# Reading a nanobody interface on a Nonomuraea DUF7660 protein

The starting design is a 118-residue nanobody against a DUF7660 domain-containing protein from Nonomuraea. All structures and binding effects here are computed, and none has been measured.

Target sequence, possibly a single domain: MNLYQQADQVVTRQDLARLIAAMAEAAESPESSNWENITLPQFLEALAAWTDGMDGYFRNQGMAEPEQPSWWLIAQMLTAATIYE

Starting nanobody: EVQLVESGGGLVQPGGSLRLSCTASGMYGLIVAYGWYRQAPGNQRELAATIINPENTKYADSVKGRFTISRDKNTVYLQMNSLKPEDTAVYYCHLNELVKRGDYEDYWGQGTQVTVSS

Co-folded model of the target and the binder:
Amino acid sequence: MNLYQQADQVVTRQDLARLIAAMAEAAESPESSNWENITLPQFLEALAAWTDGMDGYFRNQGMAEPEQPSWWLIAQMLTAATIYE
Amino acid sequence: EVQLVESGGGLVQPGGSLRLSCTASGMYGLIVAYGWYRQAPGNQRELAATIINPENTKYADSVKGRFTISRDKNTVYLQMNSLKPEDTAVYYCHLNELVKRGDYEDYWGQGTQVTVSS
Repeated sequence: MNLYQQADQVVTRQDLARLIAAMAEAAESPESSNWENITLPQFLEALAAWTDGMDGYFRNQGMAEPEQPSWWLIAQMLTAATIYE
Repeated sequence: EVQLVESGGGLVQPGGSLRLSCTASGMYGLIVAYGWYRQAPGNQRELAATIINPENTKYADSVKGRFTISRDKNTVYLQMNSLKPEDTAVYYCHLNELVKRGDYEDYWGQGTQVTVSS
């Protein structure tokens, strides 16, 4: 199961913690993990951009942004930030 | 390669119920949403229902209150109640993945026939 599949299955705070731990492991070998944002500043910049634009997920499906983020949504933002700008 | 396998279609009388299932495998990118689309003969494929997570669902007006979409991990369901002849169509499971920023990919199942007839 890749990180995106694991992120999709996040439901609880504990699931999110396990995902982040797996991301930390993957960060030790960014080339084999397909990470593109391999420095801390690059990753944080990408994460900020994805968090700021998270309504795009919902608009892509014709939905409104929820009032409260879920642990699932946080997981999606974190994993998107590894590869996408 | 992404594969979507549907089941649960069939012949049912008006007012009856069916439950469609779809199991997804082979995903590589970031999973955005699952859905069910339908296509009646001579028509374009149209959305019946979509789900991002249990808190975020969307239904076509024609099925609201009768259909319920749900998911359990990589399996998506469509509970269809109070079926009408107008619901007769091939129902396609749908998966939307984000493969890079701004690049969404759509994947489709083979379809399962639902026929509502007396």

Numbering is sequential along each chain, with no antibody scheme applied. The nanobody sits on a largely helical surface. In CDR1, L30 lies against target Y4, Y57, Q76 and A80, and Y28 hydrogen-bonds to target N34. In CDR2, I52 nestles among target F58, Q61, M63 and W72. CDR3 reaches target W50, N60 and Q61, while framework R71 forms a salt bridge with target D8.

Mutations are always in the nanobody. Each variant is built on and compared with the reference, the best design so far.

## 1. L30D+A33S+L98F

L30 occupies its mostly hydrophobic patch, A33 touches target Q61, and L98 rests on target W50. The variant is predicted to weaken binding severely and is dropped. No reliable pose emerges. Burying a carboxylate at position 30 is a plausible cause, though not an isolated one.

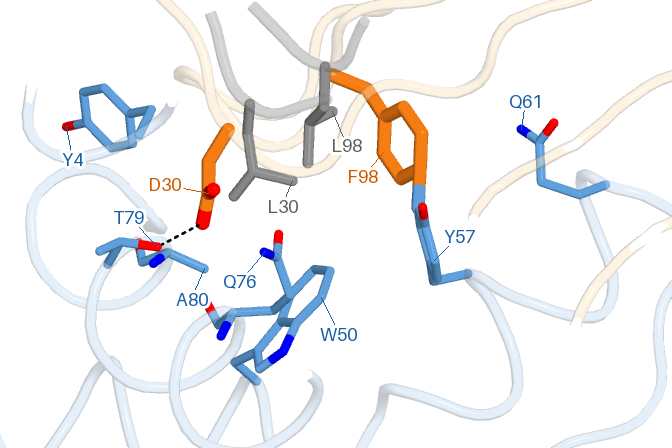
L30D and L98F near target Y4, W50, Y57 and A80, with old side chains gray, new ones orange and target residues blue. In every panel, a dashed line is a polar contact in that particular model; the text follows the consensus of the predictions, so the two can differ.

## 2. T50D+I52F

T50 grazes target Q61 and M63, which also surround I52, along with target F58 and W72. Predicted affinity decreases sharply, and the reference stays. The model cannot place this nanobody with confidence. A ring may crowd the site at 52, or the neighboring charge may be poorly solvated.

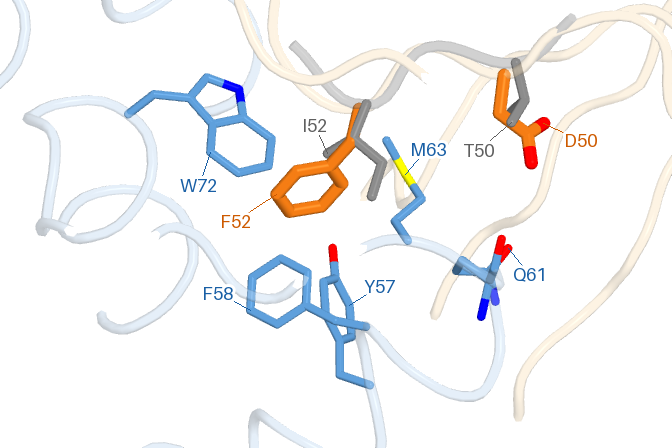
I52F and T50D beside target F58, Q61, M63 and W72.

## 3. K58P+Y104W

K58 skims target Q61, G62 and M63, and Y104 leans on target N60. This pair is predicted to impair binding greatly and is discarded. The pose is uncertain. Proline removes a backbone NH and restricts the chain, so it may distort the strand leaving CDR2.

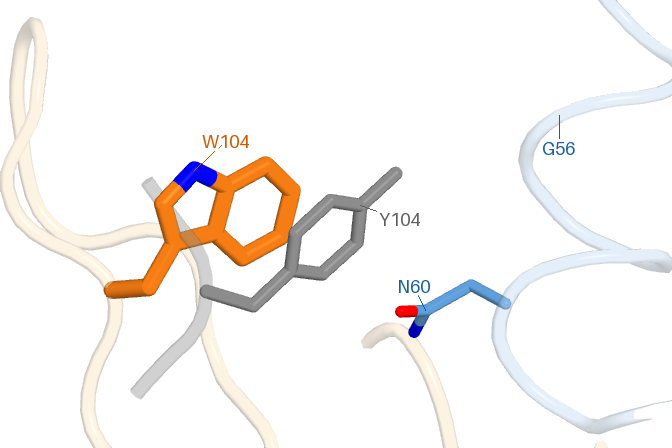
Y104W near target G56 and N60, with the variant laid onto the earlier design's pose.

## 4. L30I+K100R

L30 contacts target Y4, Y57, Q76 and A80, while K100 has no consistent partner. Predicted affinity is essentially unchanged, so neither mutation is kept. I30 retains target Y4 and A80, and R100 only brushes target W50 and I83. Preserving hydrophobicity at 30 seems to matter more than preserving every contact.

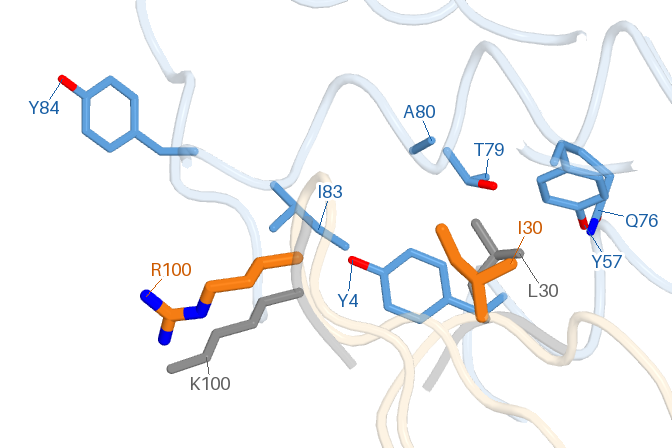
L30I and K100R with target Y4, Y57, A80 and I83.

## 5. L98M+Y104W

L98 sits against target W50, and Y104 against target N60. The mutations are predicted to leave binding about the same, and the reference stands. M98 keeps the contact with target W50, and W104 adds target G56. Since tryptophan is tolerated here, proline becomes the likelier culprit in variant 3.

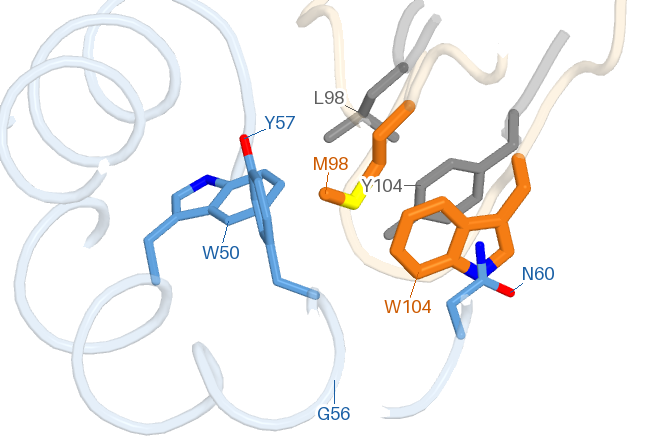
L98M and Y104W alongside target W50, G56, Y57 and N60.

## 6. L30I+N53H+N56L

L30 is in its original patch, N53 lies loosely by target S70 and W72, and N56 touches target F58. Together these mutations are predicted to strengthen binding, and the variant becomes the reference.

H53 both lies against target W72 and hydrogen-bonds to it, L56 meets target P66 and W72, and I30 contacts target Y4, A80 and I83. L30I made little difference in variant 4, so the gain probably comes from CDR2 covering the indole more fully.

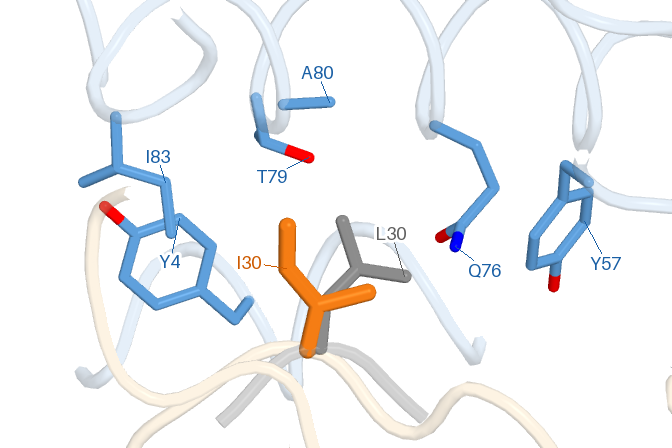
L30I among target Y4, Y57, A80 and I83.

## 7. Y28N+I31T+K58P

In this reference, Y28 makes a backbone hydrogen bond to target N2, I31 grazes target D8 and Y57, and K58 rests on target G62 and M63. A large decrease in predicted affinity rules the variant out. As with the earlier K58P variant, no dependable pose appears. Proline is again suspect, although losing the ring at 28 may contribute.

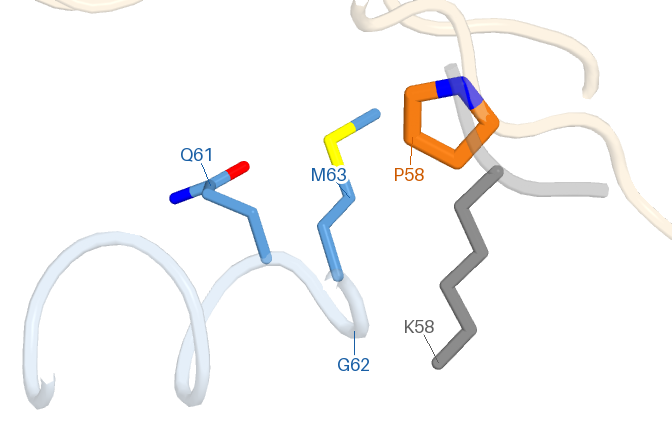
K58P next to target Q61, G62 and M63.

## 8. H53N+L98F+K100R

H53 engages target W72, L98 touches target I83, and K100 lightly meets target E36 and I83. The combination is predicted to weaken binding and is set aside. F98 spreads over target W50, I83 and Y84, and R100 forms a salt bridge with target E36. However, N53 scarcely reaches target W72, and L56 leaves it too. That loss probably outweighs the new contacts.

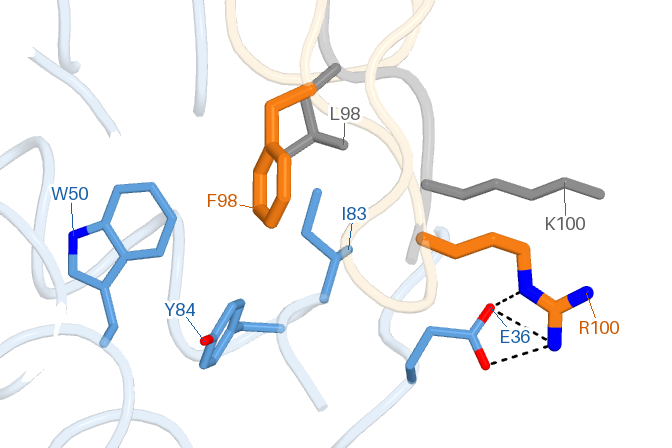
L98F and K100R with target E36, W50, I83 and Y84.

## 9. I31T+N96K

Both residues make only glancing contacts, I31 with target D8 and Y57, and N96 with target Q61. Predicted affinity increases, making this the new reference. T31 hydrogen-bonds to target Q5 and touches target D8, while the nanobody's M27 and N74 also engage target Q5. K96 remains marginal. A small hydroxyl side chain plausibly suits this polar edge, but the two mutations are not separated.

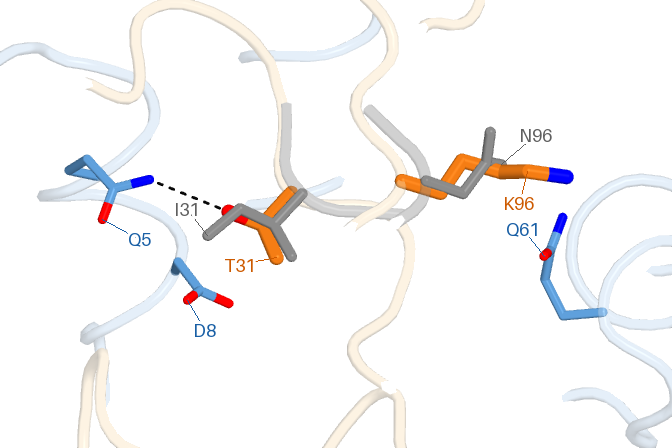
I31T and N96K near target Q5, D8 and Q61.

## 10. I30T+Y104H

I30 sits among target Y4, A80 and I83, whereas Y104 now lacks a steady contact. The pair is predicted to impair binding severely and is not retained. The nanobody has no well-defined placement. Threonine keeps the branching but is smaller and polar, so this result, like L30D, suggests that position 30 needs a hydrophobe. Y104H may share responsibility.

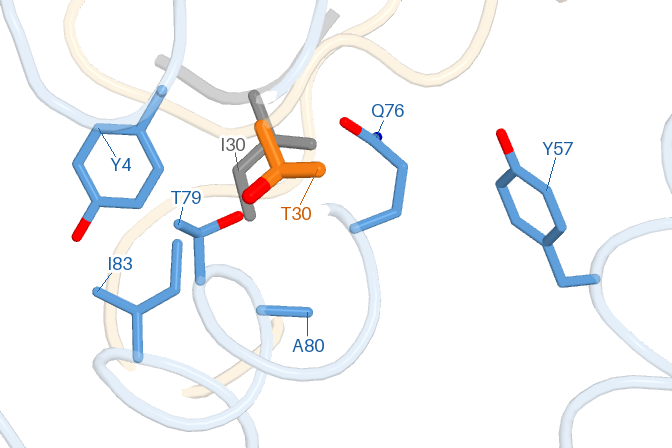
I30T amid target Y4, Y57, A80 and I83.

## 11. I52A+K96L+L98I

I52 spans target F58, Q61, M63 and W72, K96 skims target Q61, and L98 meets target I83. Predicted affinity decreases, leaving the reference in place. L96 settles against target Q61, and I98 against target W50 and Y57. A52 keeps only target M63, and H53 loses its hydrogen bond to target W72. Alanine probably underfills the site.

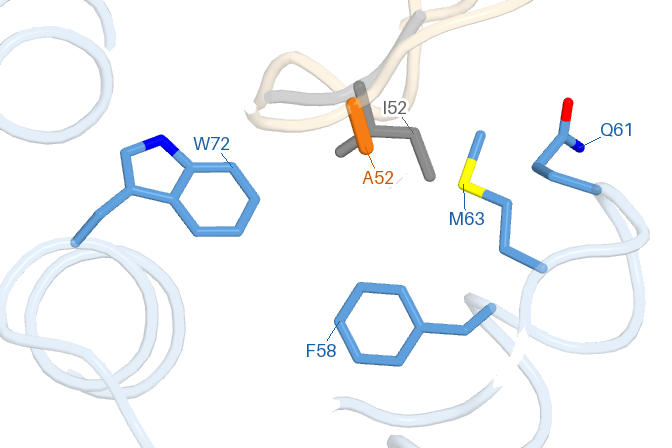
I52A facing target F58, Q61, M63 and W72.

## 12. G29L+A33Q

G29 is just within reach of target Y4 and Q5, as A33 is of target Q61. These changes are predicted to weaken binding greatly and are dropped. L29 only grazes target Y4, and Q33 hydrogen-bonds to the backbone of target Q61, while M27 and T31 lose their contacts with target Q5. The added bulk may displace CDR1, but the contacts do not explain so large a loss.

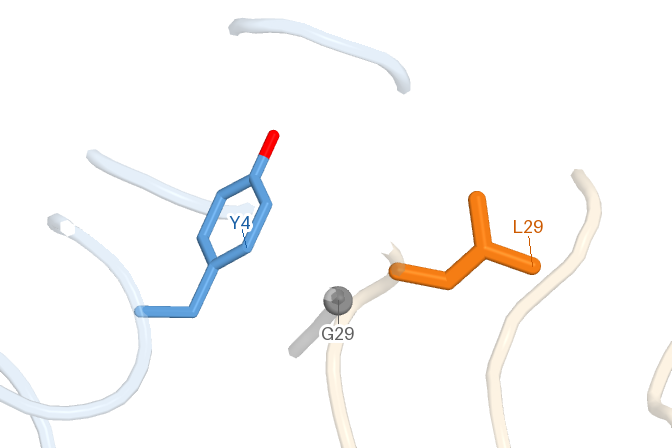
G29L beside target Y4.

## 13. L56D+K96N+R101N

L56 covers target P66 and W72, and K96 brushes target Q61. R101 forms a salt bridge with target E36, touches target E85 and shares a main-chain hydrogen bond with target I83. The variant is predicted to impair binding, so the reference holds.

D56 only skims target F58 and M63, N96 stays marginal, and N101 retains a backbone hydrogen bond to target E36 without the salt bridge. Losing hydrophobic cover and losing charge pairing could both contribute.

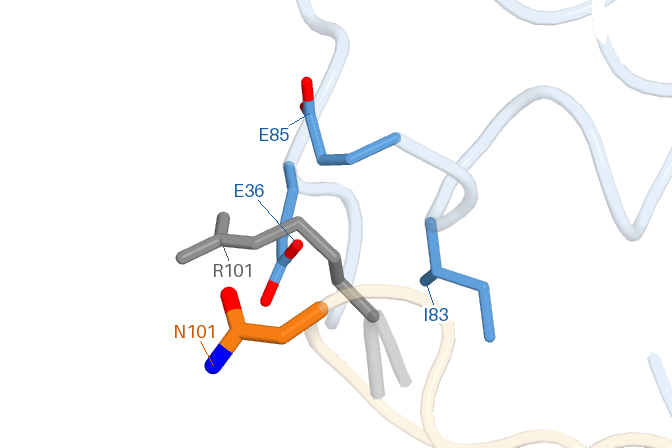
R101N near target E36, I83 and E85.

## 14. M27T+G29Y+K58T

M27 touches target Q5 and makes a backbone hydrogen bond to target N2. G29 grazes target Y4 and Q5, and K58 rests on target G62. Predicted affinity hardly moves, and the variant is not adopted. Y29 reaches target Y4 and I83, and T58 meets target M63. Meanwhile T27 makes little contact, and the hydrogen bonds to target Q5 disappear. Gains and losses may cancel.

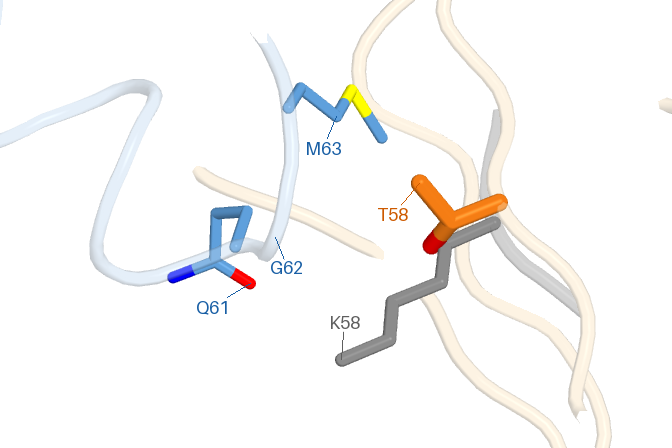
K58T alongside target Q61, G62 and M63.

## 15. I52Y+K96M+L98F

I52 fills its site by target F58, Q61, M63 and W72, K96 is close to target Q61, and L98 contacts target I83. Binding is predicted to weaken sharply, and the variant is discarded. No trustworthy pose is found. The echo of I52F suggests that a ring is too bulky at 52, though neither variant tests that alone.

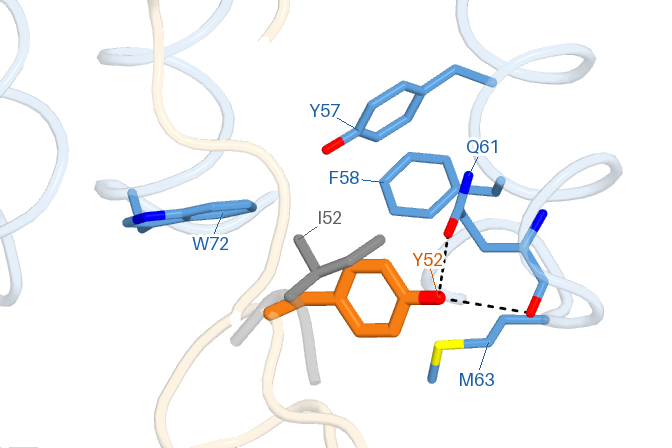
I52Y among target F58, Q61, M63 and W72.

## 16. H53N+Y104F

H53 lies against target W72 and hydrogen-bonds to it, while Y104 has no regular partner. Predicted affinity decreases steeply, so the reference is unchanged. F104 only brushes target N60. As in variant 8, N53 makes little contact with target W72, and L56 loses that residue. The repetition suggests that histidine helps hold CDR2 on the indole.

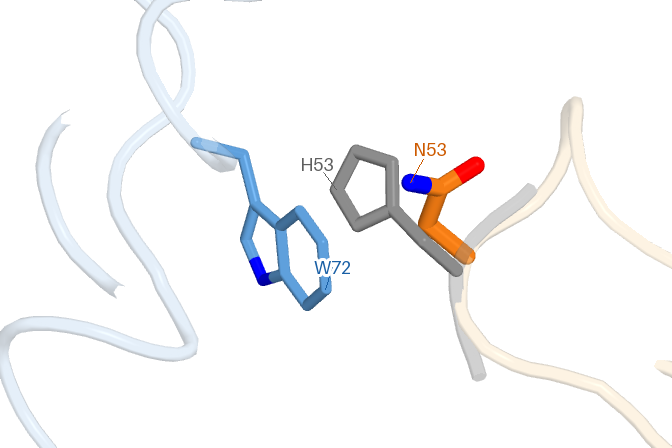
H53N next to target W72.

## 17. V32I+R101Y

V32 touches target Q61, and R101 engages target E36, I83 and E85. The pair is predicted to impair binding and is not carried forward. I32 contacts target Y57 instead. Y101 rests on target E36 but loses the salt bridge and the main-chain bond to target I83. As with R101N, a neutral residue seems less suited to this acidic corner.

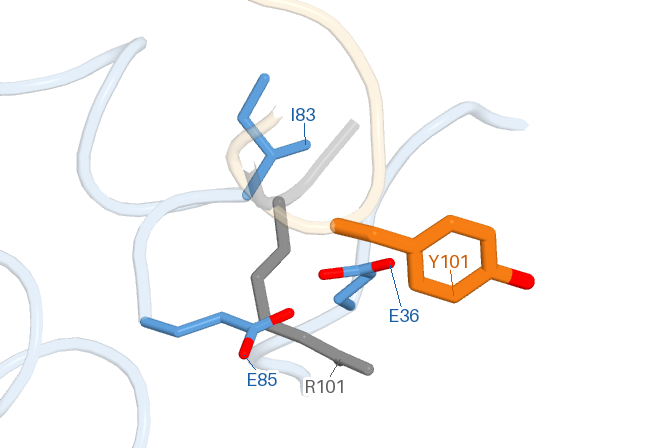
R101Y with target E36, I83 and E85.

## 18. G29Y+T57I+L98F

G29 lies loosely by target Y4 and Q5, T57 skims target M63, and L98 touches target I83. This combination is predicted to strengthen binding greatly and becomes the reference.

Y29 lies against target Y4, N34 and I83 and hydrogen-bonds to the backbone of target N34. F98 nestles among target W50, Y57, A80, I83 and Y84, while I57 remains peripheral. The two rings may jointly enclose the surface around target I83. Neither earns the credit alone: G29Y appeared in a neutral variant, and L98F in losing ones that also altered position 30, 52 or 53.

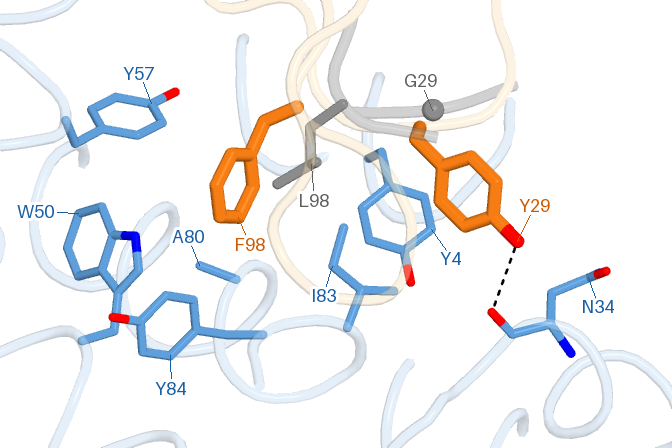
L98F and G29Y among target Y4, N34, W50, Y57, I83 and Y84.

## What this target wants from a binder

Variant 18 is the best design overall, with a confidently modelled interface and much higher predicted affinity than the start. It carries G29Y+L30I+I31T+N53H+N56L+T57I+N96K+L98F.

Final nanobody: EVQLVESGGGLVQPGGSLRLSCTASGMYYITVAYGWYRQAPGNQRELAATIIHPELIKYADSVKGRFTISRDKNTVYLQMNSLKPEDTAVYYCHLKEFVKRGDYEDYWGQGTQVTVSS

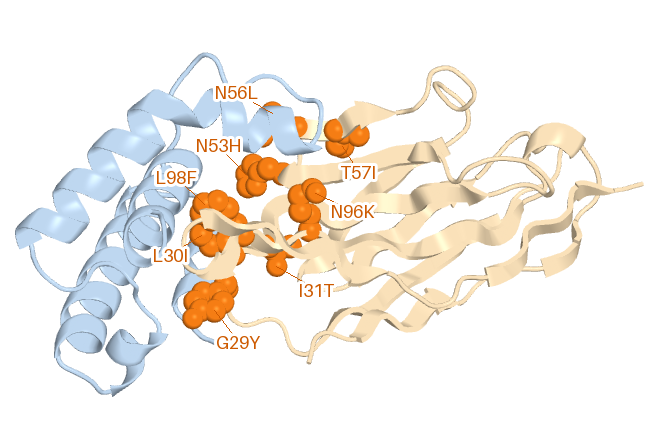
The final complex, with the target pale blue, the nanobody pale orange and side chains that differ from the start as orange spheres.

The predictions favor covering two hydrophobic regions. Around target Y4, W50, Y57, A80 and I83, they favor leucine or isoleucine at nanobody position 30, with tyrosine at 29 and phenylalanine at 98 in combination. Around target F58, M63 and W72, they favor isoleucine at 52, histidine at 53 and leucine at 56.

Polar contacts border these regions. The nanobody's Y28 hydrogen-bonds to target E31 and N34, and its K96 to target N60. R71 pairs with target D8, and K100 with target E36. Arginine is favored at 101, although the final salt bridge to target E36 comes from K100. The T31 hydrogen bond to target Q5 is absent from the final model, so it appears dispensable.

The predictions argue against polar residues at 30, rings or alanine at 52, asparagine at 53, aspartate at 56, proline at 58 and neutral replacements at 101. Because every variant combines mutations, these preferences remain inferences, firmest where a pattern repeats.